Researcher: A helical phenylalanine, flanked by acidic residues, marks this site on Suppressor of tumorigenicity protein 13 from Acidobacteriaceae.

The target sequence is: MSSVPAGWNDDKAFAASERAYFLHTEGRYEESLTLFKGLLSLYPGNAYYMDAIAAIYLALERPEAAVRMATDLLRSNPSHIQGLVRRSEAYISLGMSREAEADIQQLRRLGARDQAGRMALRLVTSRGPD

The starting nanobody is: QVQLQESGGGLVQAGGSLRLSCAASGNTGSIDTVGWYRQAPGKEREFVAGILGDRTFYADSVKGRFTISRDNAKNTVYLQMNSLKPEDTAVYYCAANDYGLMKAYWGQGTQVTVSS

Co-folded model of the target and the binder:
């Protein structure tokens, strides 16, 4: 780590991570996002922080940003179940059905049947009554 | 609906070792974070060690003596505690967050007692 706040240590990093998580559970999305982005800058490439940021982008209805973050996560962690869930959800929101289907099929190949089933149902529902 | 069960606590002499286990059971998604905390009598619960993604984190007081590890096939996290000191005497708790379900879980705790 090249630059950290004064007095920074693992206690503070873990506490900040927990606070960011609880902010998300409380619906305080922008505060949570800000904190997780800071943590990711301190710990680049950390899959937990990248997954959390993608989840918050989805909650903020920013699916393009969620796709970018989840794609970065999956580049280094191609079997990451939550990353595939995040990206498939974002693709569904963007109307990108082929891309969503590919991520759902990867979830099935990894044995994540509940996650794949939920995303497949969401995909079918998103195509609308047309 | 995840349950966490700690085991491996007990009485040990100073300088000795213990290995704690935290087994997750029930309808688990992926457990995204796991942390060990401890609480000595009359003190607040404090962080000991944790895993976030592929990175481990340690309280300064245990760094170099304790090692956290994960066995994903068994849904179990371990805390190897070496060079134990009387100051390590506490009830040790594991906690986990499931980001998919937005839930946090705590175990019931396991007593570690280090005699001088």
């Amino acid at each position: 780590m090249s630059s950290v706040p004064a007095g920074w240590n693992d206690d503070k990093a873990f506490a900040a991570s927990e606070r960011a998580y609880f902010l998300h559970t409380e619906g305080r999305y922008e505060e949570s996002l800000t904190l997780f982005k800071g943590l990711l800058s301190l710990y680049p490439g950390n899959a937990y922080y990248m997954d959390a940021i993608a989840a918050i982008y989805l909650a903020l209805e920013r699916p393009e940003a969620a796709v970018r973050m989840a794609t970065d996560l999956l580049r280094s962690n191609p079997s990451h179940i939550q990353g595939l869930v995040r990206r498939s959800e974002a693709y569904i929101s963007l109307g990108m059905s082929r891309e969503a289907e590919a991520d759902i099929q990867q979830l099935r190949r990894l044995g994540a049947r509940d996650q794949a089933g939920r995303m497949a149902l969401r995909l079918v529902t998103s195509r609308g009554p047309d | 609906q995840v349950q966490l069960q700690e085991s491996g606590g007990g009485l040990v002499q100073a300088g000795g070792s213990l290995r704690l286990s935290c087994a997750a059971s029930g309808n688990t998604g992926s457990i995204d974070t796991v942390g060990w905390y401890r609480q000595a009598p009359g003190k607040e619960r404090e962080f000991v060690a944790g895993i976030l993604g592929d990175r481990t984190f340690y309280a300064d007081s245990v760094k170099g003596r304790f090692t956290i590890s994960r066995d994903n096939a068994k849904n179990t996290v371990y805390l190897q505690m070496n060079s134990l000191k009387p100051e390590d005497t506490a009830v040790y708790y594991c906690a986990a967050n499931d980001y998919g379900l937005m839930k946090a879980y705590w175990g019931q705790g396991t007593q570690v007692t280090v005699s001088s």

What kind of evidence do we have?

Modeller: Structures and outcomes alike are predicted, and nothing is measured. Each candidate is built from and compared with the reference, the best design so far.

Researcher: What comes of L52R in CDR2 with M102L in CDR3?

Modeller: The pair is computed to be favorable and becomes the reference. Binder L52 touches target F14, Y48, Y49 and N46, whereas R52 keeps only F14. L102 adds target Y21 to H24 and T25. The pose also shifts, moving binder T33 from target Y48 to F14 and a hydrogen bond with E18. Neither mutation can be credited alone.

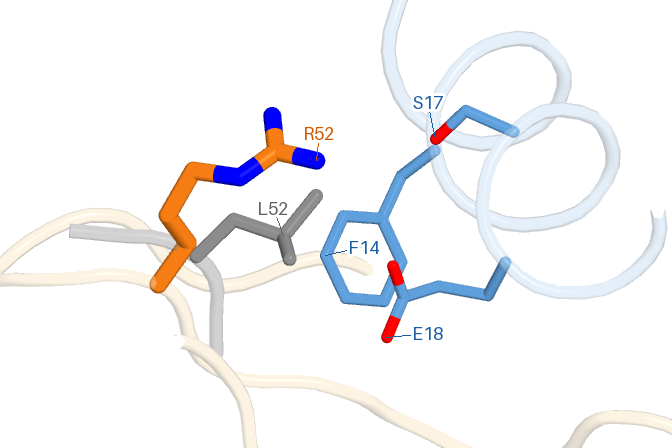
L52R by target F14, S17 and E18, with the old binder laid onto the new pose, the old side chain gray, the new orange and target residues blue. Dashes in these pictures mark polar contacts in a single prediction; the description keeps to bonds found in a majority of the models.

Researcher: And V34M in CDR1, with the reversal R52L?

Modeller: That is expected to be a much weaker binder, with no reliable placement. Binder V34 has no steady target contact, while R52 rests on target F14. Leucine at 52 is tolerated in the starting design, so methionine may disturb the nanobody's own packing.

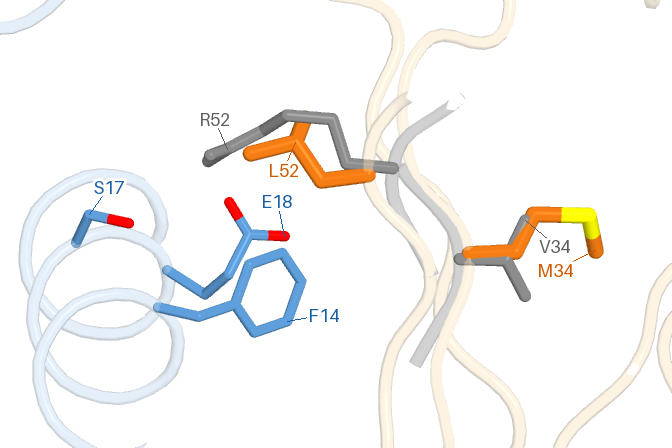
R52L and V34M laid onto the earlier pose, near target F14, S17 and E18.

Researcher: How about R52M with Y99V in CDR3?

Modeller: They are computed to be strongly unfavorable, and the pose becomes uncertain. In the reference, binder Y99 hydrogen-bonds to target E18 and lies against Y21 and Y48. Valine probably cannot span those residues, though replacing R52 may also matter.

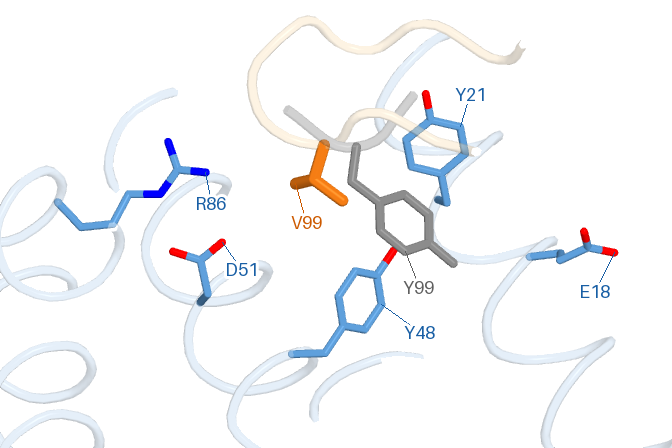
Y99V among target E18, Y21, Y48, D51 and R86.

Researcher: What about G50Q in CDR2 and D98N in CDR3?

Modeller: A much weaker binder is expected. Binder G50 only grazes target F14; Q50 presses against it and hydrogen-bonds to E18, while binder T33 loses both partners. N98 lacks the backbone bond that D98 makes to target Y21, although binder N97 and A104 gain bonds there. Glutamine may be displacing a useful neighbor.

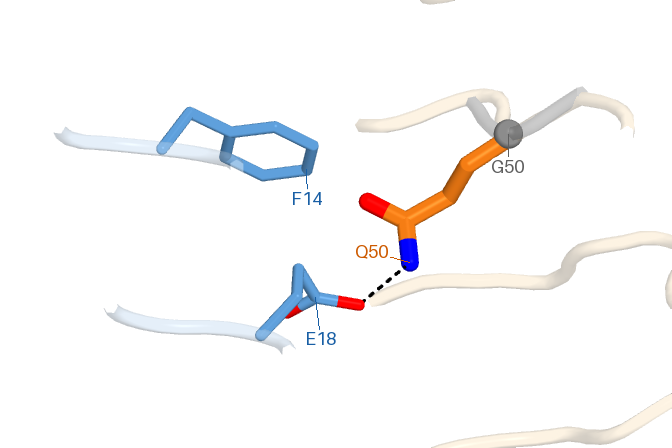
G50Q beside target F14 and E18, with the old binder laid onto the new pose.

Researcher: Suppose F57L in CDR2 accompanies Y99F.

Modeller: The result is computed to be very unfavorable, with no dependable pose. Binder F57 covers target D10, D11 and F14. Leucine removes that flat ring, and F99 lacks the hydroxyl for bonding to target E18, so two anchors may suffer together.

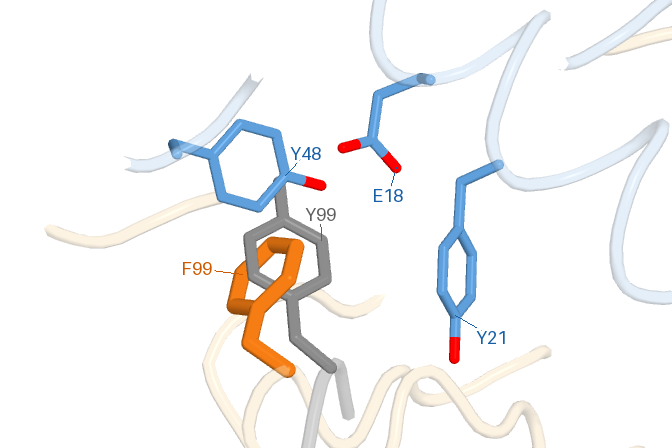
Y99F beside target E18, Y21 and Y48.

Researcher: And G50P with R55K, both in CDR2?

Modeller: This candidate is expected to be a far weaker binder and cannot be placed confidently. Binder R55 forms a salt bridge with target D10. Lysine keeps the charge with less reach, while proline may distort the backbone beside target F14.

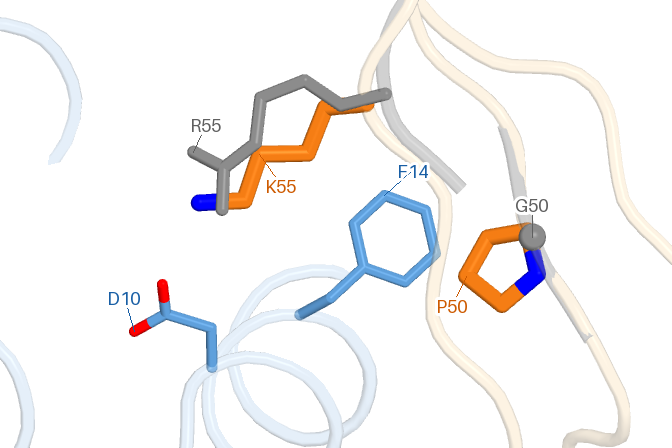
R55K and G50P laid onto the earlier pose, near target D10 and F14.

Researcher: What do T33S in CDR1 and K103R in CDR3 do?

Modeller: They are computed to be favorable, and both carry forward. Binder S33 retains the contact with target F14 and the bond to E18 without threonine's methyl group. R103 gives up a backbone bond to target Y21 and only brushes T25. Elsewhere, binder R52 gains target Y48 and the Y99 backbone bonds to target R86, so the benefit may be indirect.

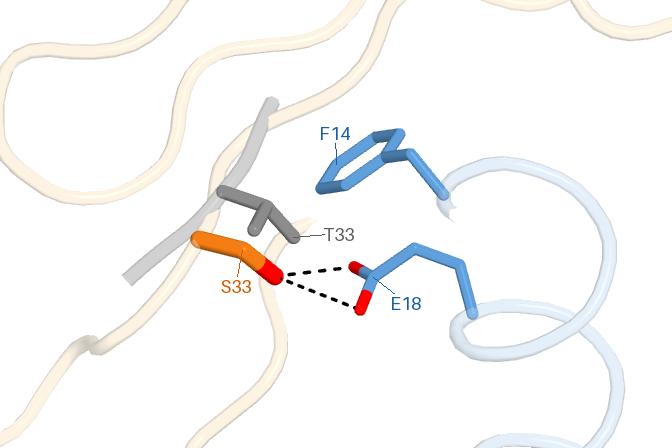
T33S beside target F14 and E18.

Researcher: How does F57H fare with N97Y in CDR3?

Modeller: It is expected to be a weaker binder. H57 keeps phenylalanine's partners and adds a hydrogen bond to target D11. Y97 still meets target F22 but trades asparagine's bond to E18 for contact with Y21. Binder S33 loses target F14 and binder A95 loses target F22, perhaps because the larger ring crowds the interface.

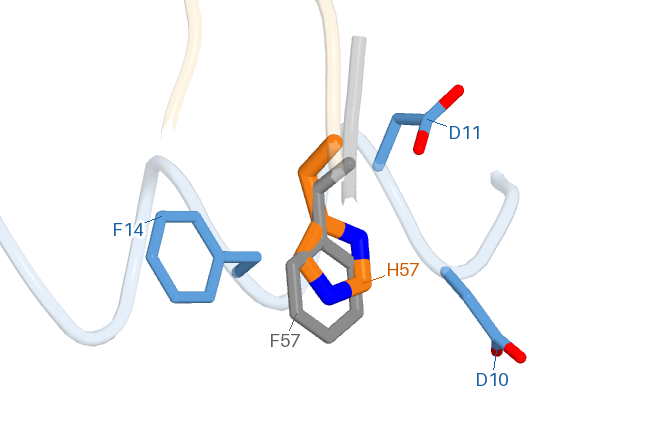
F57H beside target D10, D11 and F14.

Researcher: What about the CDR2 neighbors G50Y and I51F?

Modeller: Together they are computed to be highly unfavorable. Y50 leans on target F14, while F51 loses isoleucine's faint contact with it. Binder S33, F57 and A95 lose target F14, D11 and F22 respectively. As with glutamine, bulk at 50 seems to cost surrounding contacts.

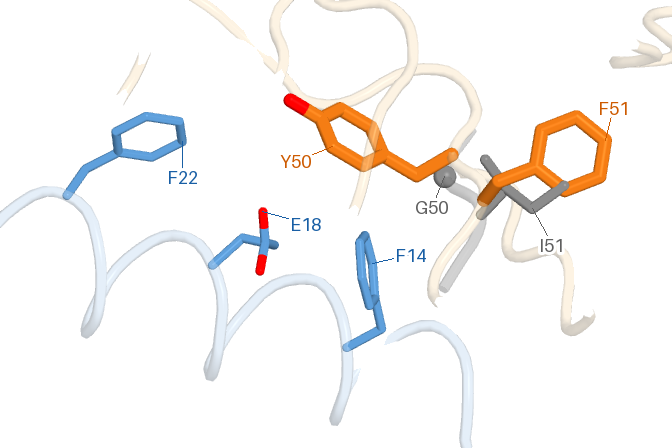
G50Y and I51F near target F14, E18 and F22.

Researcher: And G50D with N97Q?

Modeller: A far weaker binder is expected, and no trustworthy pose emerges. Aspartate puts charge where binder G50 sits beside the nonpolar ring of target F14. Glutamine lengthens a side chain that already reaches target E18 and F22. Either could spoil the fit.

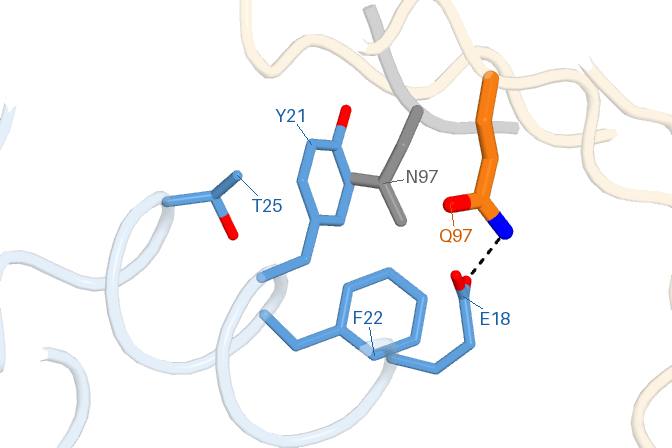
N97Q among target E18, Y21, F22 and T25.

Researcher: What follows from F57E and L102V?

Modeller: These mutations are computed to be strongly unfavorable, leaving the pose unresolved. Glutamate replaces a ring next to target D10 and D11, where repulsion is plausible. Valine may be too short to cover target Y21, H24 and A55 as binder L102 does.

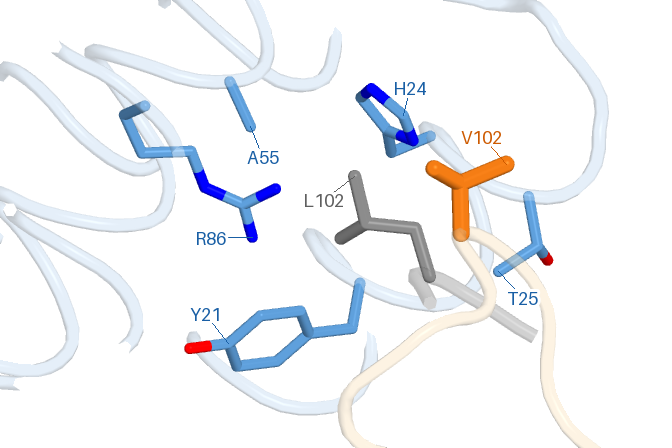
L102V laid onto the earlier pose, near target Y21, H24 and A55.

Researcher: Consider Y99N with L102Q.

Modeller: That candidate is expected to be a much weaker binder. N99 keeps the backbone bond to target R86 but loses E18, Y21 and Y48. Q102 merely skims target Y21 and R86, giving up leucine's packing. These polar amides appear poorly suited to a patch of rings and alanines.

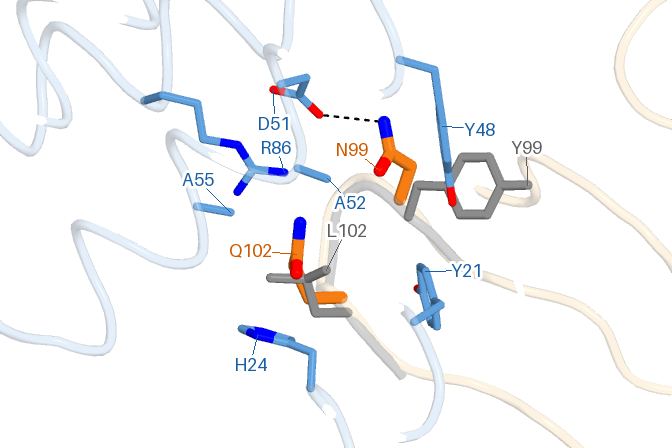
Y99N and L102Q near target Y21, H24, Y48, A55 and R86.

Researcher: And Y99F with L102M?

Modeller: This pairing is computed to be unfavorable. M102 keeps leucine's partners. F99 stays against target Y21 and Y48 and adds D51 and A52, but loses E18, which bonds to binder Y37 instead. Binder A95 and N97 also leave target F22. The missing hydroxyl is a plausible cause, though it is not isolated.

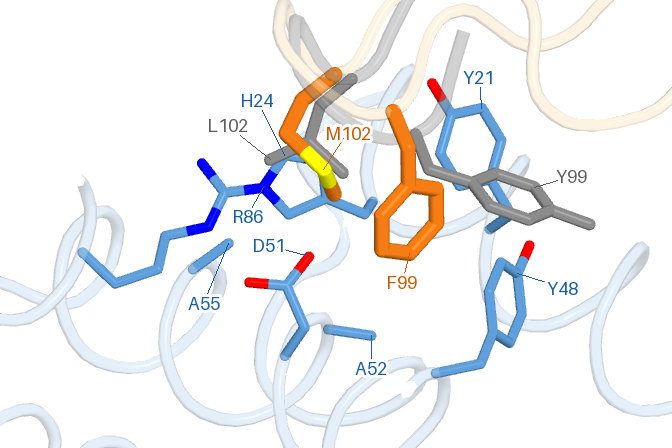
Y99F and L102M near target Y21, H24, Y48, D51, A52 and A55.

Researcher: What happens with R55Y and N97D?

Modeller: They are expected to give a far weaker binder, with no settled placement. Tyrosine cannot keep binder R55's salt bridge to target D10, and aspartate puts a negative charge where binder N97 bonds to target E18. Both probably suit this acidic surface badly.

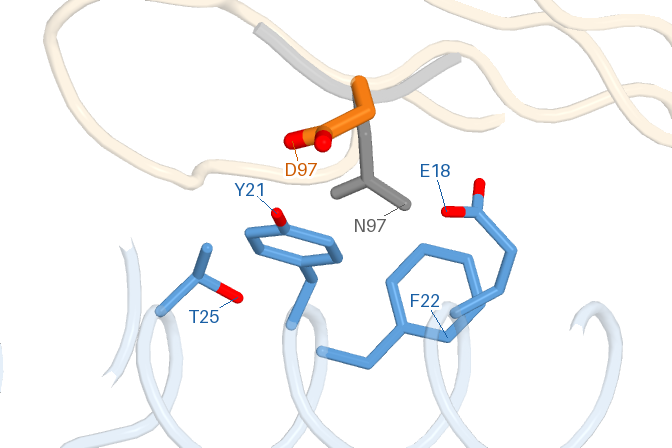
N97D laid onto the earlier pose, near target E18, Y21, F22 and T25.

Researcher: How about Y58R in CDR2 alongside Y99F?

Modeller: The combination is computed to be very unfavorable. Binder residue 58 keeps its backbone bond to target D11. F99 loses target E18 and Y48 and meets F36 and A52, while binder Y37 again picks up target E18. The contacts don't fully explain so large a drop.

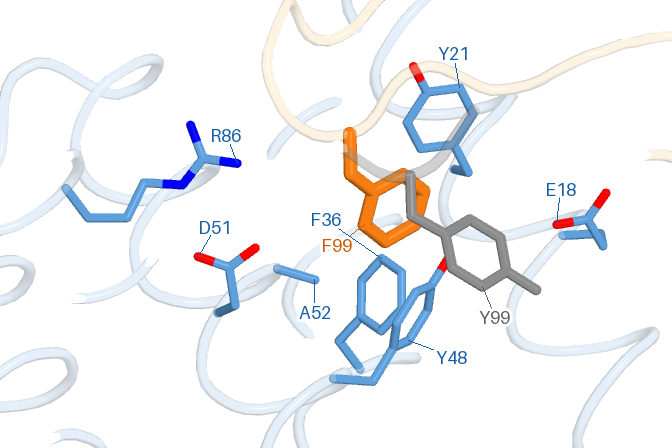
Y99F among target E18, Y21, F36, Y48 and A52.

Researcher: And R52E with Y58Q?

Modeller: Here a much weaker binder is expected, without a credible pose. Binder R52 lies against target F14 and Y48, and reversing its charge near target E18 may cause repulsion. Binder Y58 bonds through its backbone, so glutamine's part is unclear.

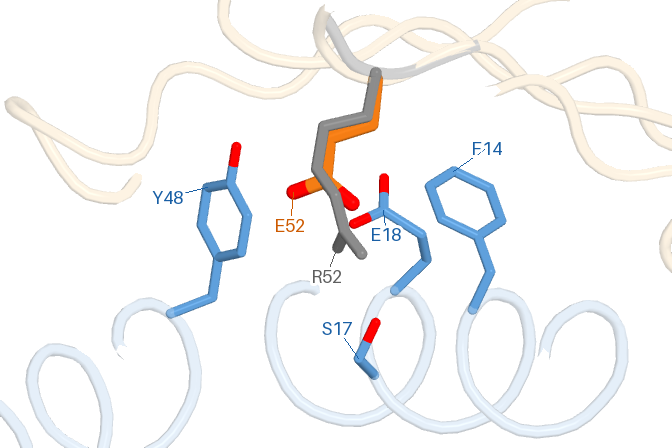
R52E laid onto the earlier pose, near target F14, S17, E18 and Y48.

Researcher: What of G100D and R103Y in CDR3?

Modeller: They are computed to be strongly unfavorable. Y103 makes a backbone bond to target Y21 in place of arginine's light touch on T25, and D100 meets target Q82. However, binder residues 99 and 100 both lose their backbone bonds to target R86. Glycine may permit a loop shape that aspartate resists.

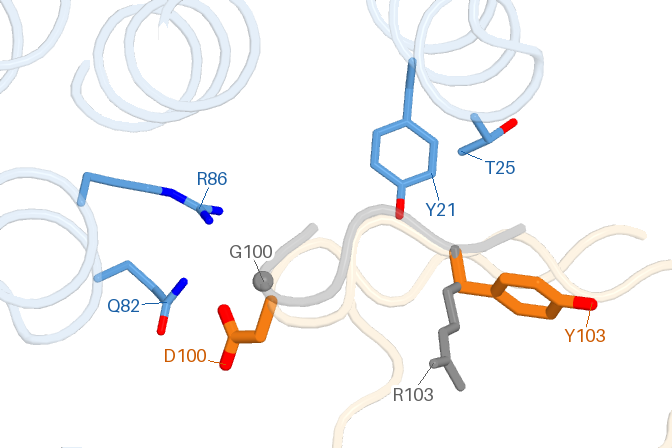
G100D and R103Y near target Y21, T25, Q82 and R86.

Researcher: And N97V with L102M?

Modeller: This is expected to be a stronger binder and becomes the reference. V97 exchanges asparagine's contacts with target E18 and F22 for packing against Y21. M102 keeps target Y21, H24 and A55, reaches A52 and I56, and forms a backbone bond to H24. Binder A104 gains one to target T25. Methionine shows no such extra reach alongside Y99F, so its fit may depend on its neighbors.

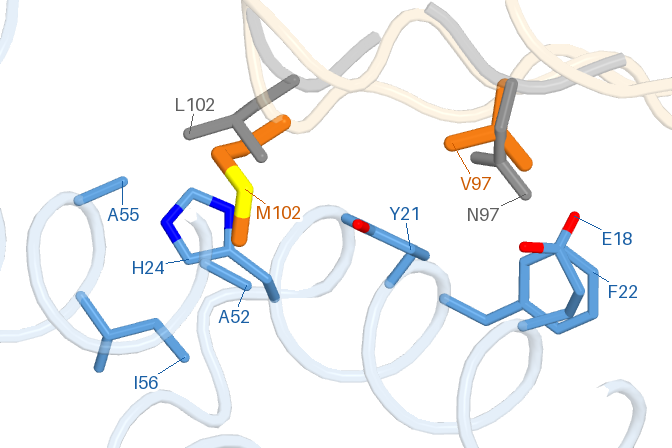
L102M and N97V near target E18, Y21, F22, H24, A52, A55 and I56.

Researcher: Which design is best overall?

Modeller: That last candidate, which is expected to be a far stronger binder than the start and has a confidently predicted interface. It carries T33S, L52R, N97V and K103R, with position 102 back to methionine.

Its sequence is: QVQLQESGGGLVQAGGSLRLSCAASGNTGSIDSVGWYRQAPGKEREFVAGIRGDRTFYADSVKGRFTISRDNAKNTVYLQMNSLKPEDTAVYYCAAVDYGLMRAYWGQGTQVTVSS

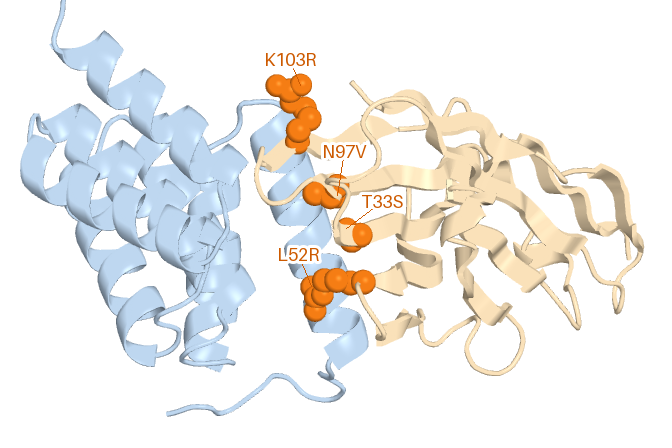
The whole final complex, with the target pale blue, the binder pale orange and side chains that differ from the start as orange spheres.

Researcher: What does this target want from a binder?

Modeller: The mutations come in pairs, so preferences at single positions are inferences. Around target F14, the predictions favor the rings of binder F47 and F57, arginine at 52, and glycine at 50 to leave room. They favor hydroxyls on binder S33 and Y99 for target E18. Binder R55, K63 and D60 supply opposite charges to target D10, D11 and K12 respectively.

In CDR3, they favor nonpolar V97 and long, flexible M102 joining the Y99 ring around target Y21, with G100 preserving backbone bonds to target R86. Binder Y37, A95, A104 and W106 surround target F22. The predictions argue against any side chain larger than glycine's at 50, acidic residues at 52, 57, 97 or 100, a short or polar residue at 102, and replacing F57 or Y99, even with another ring.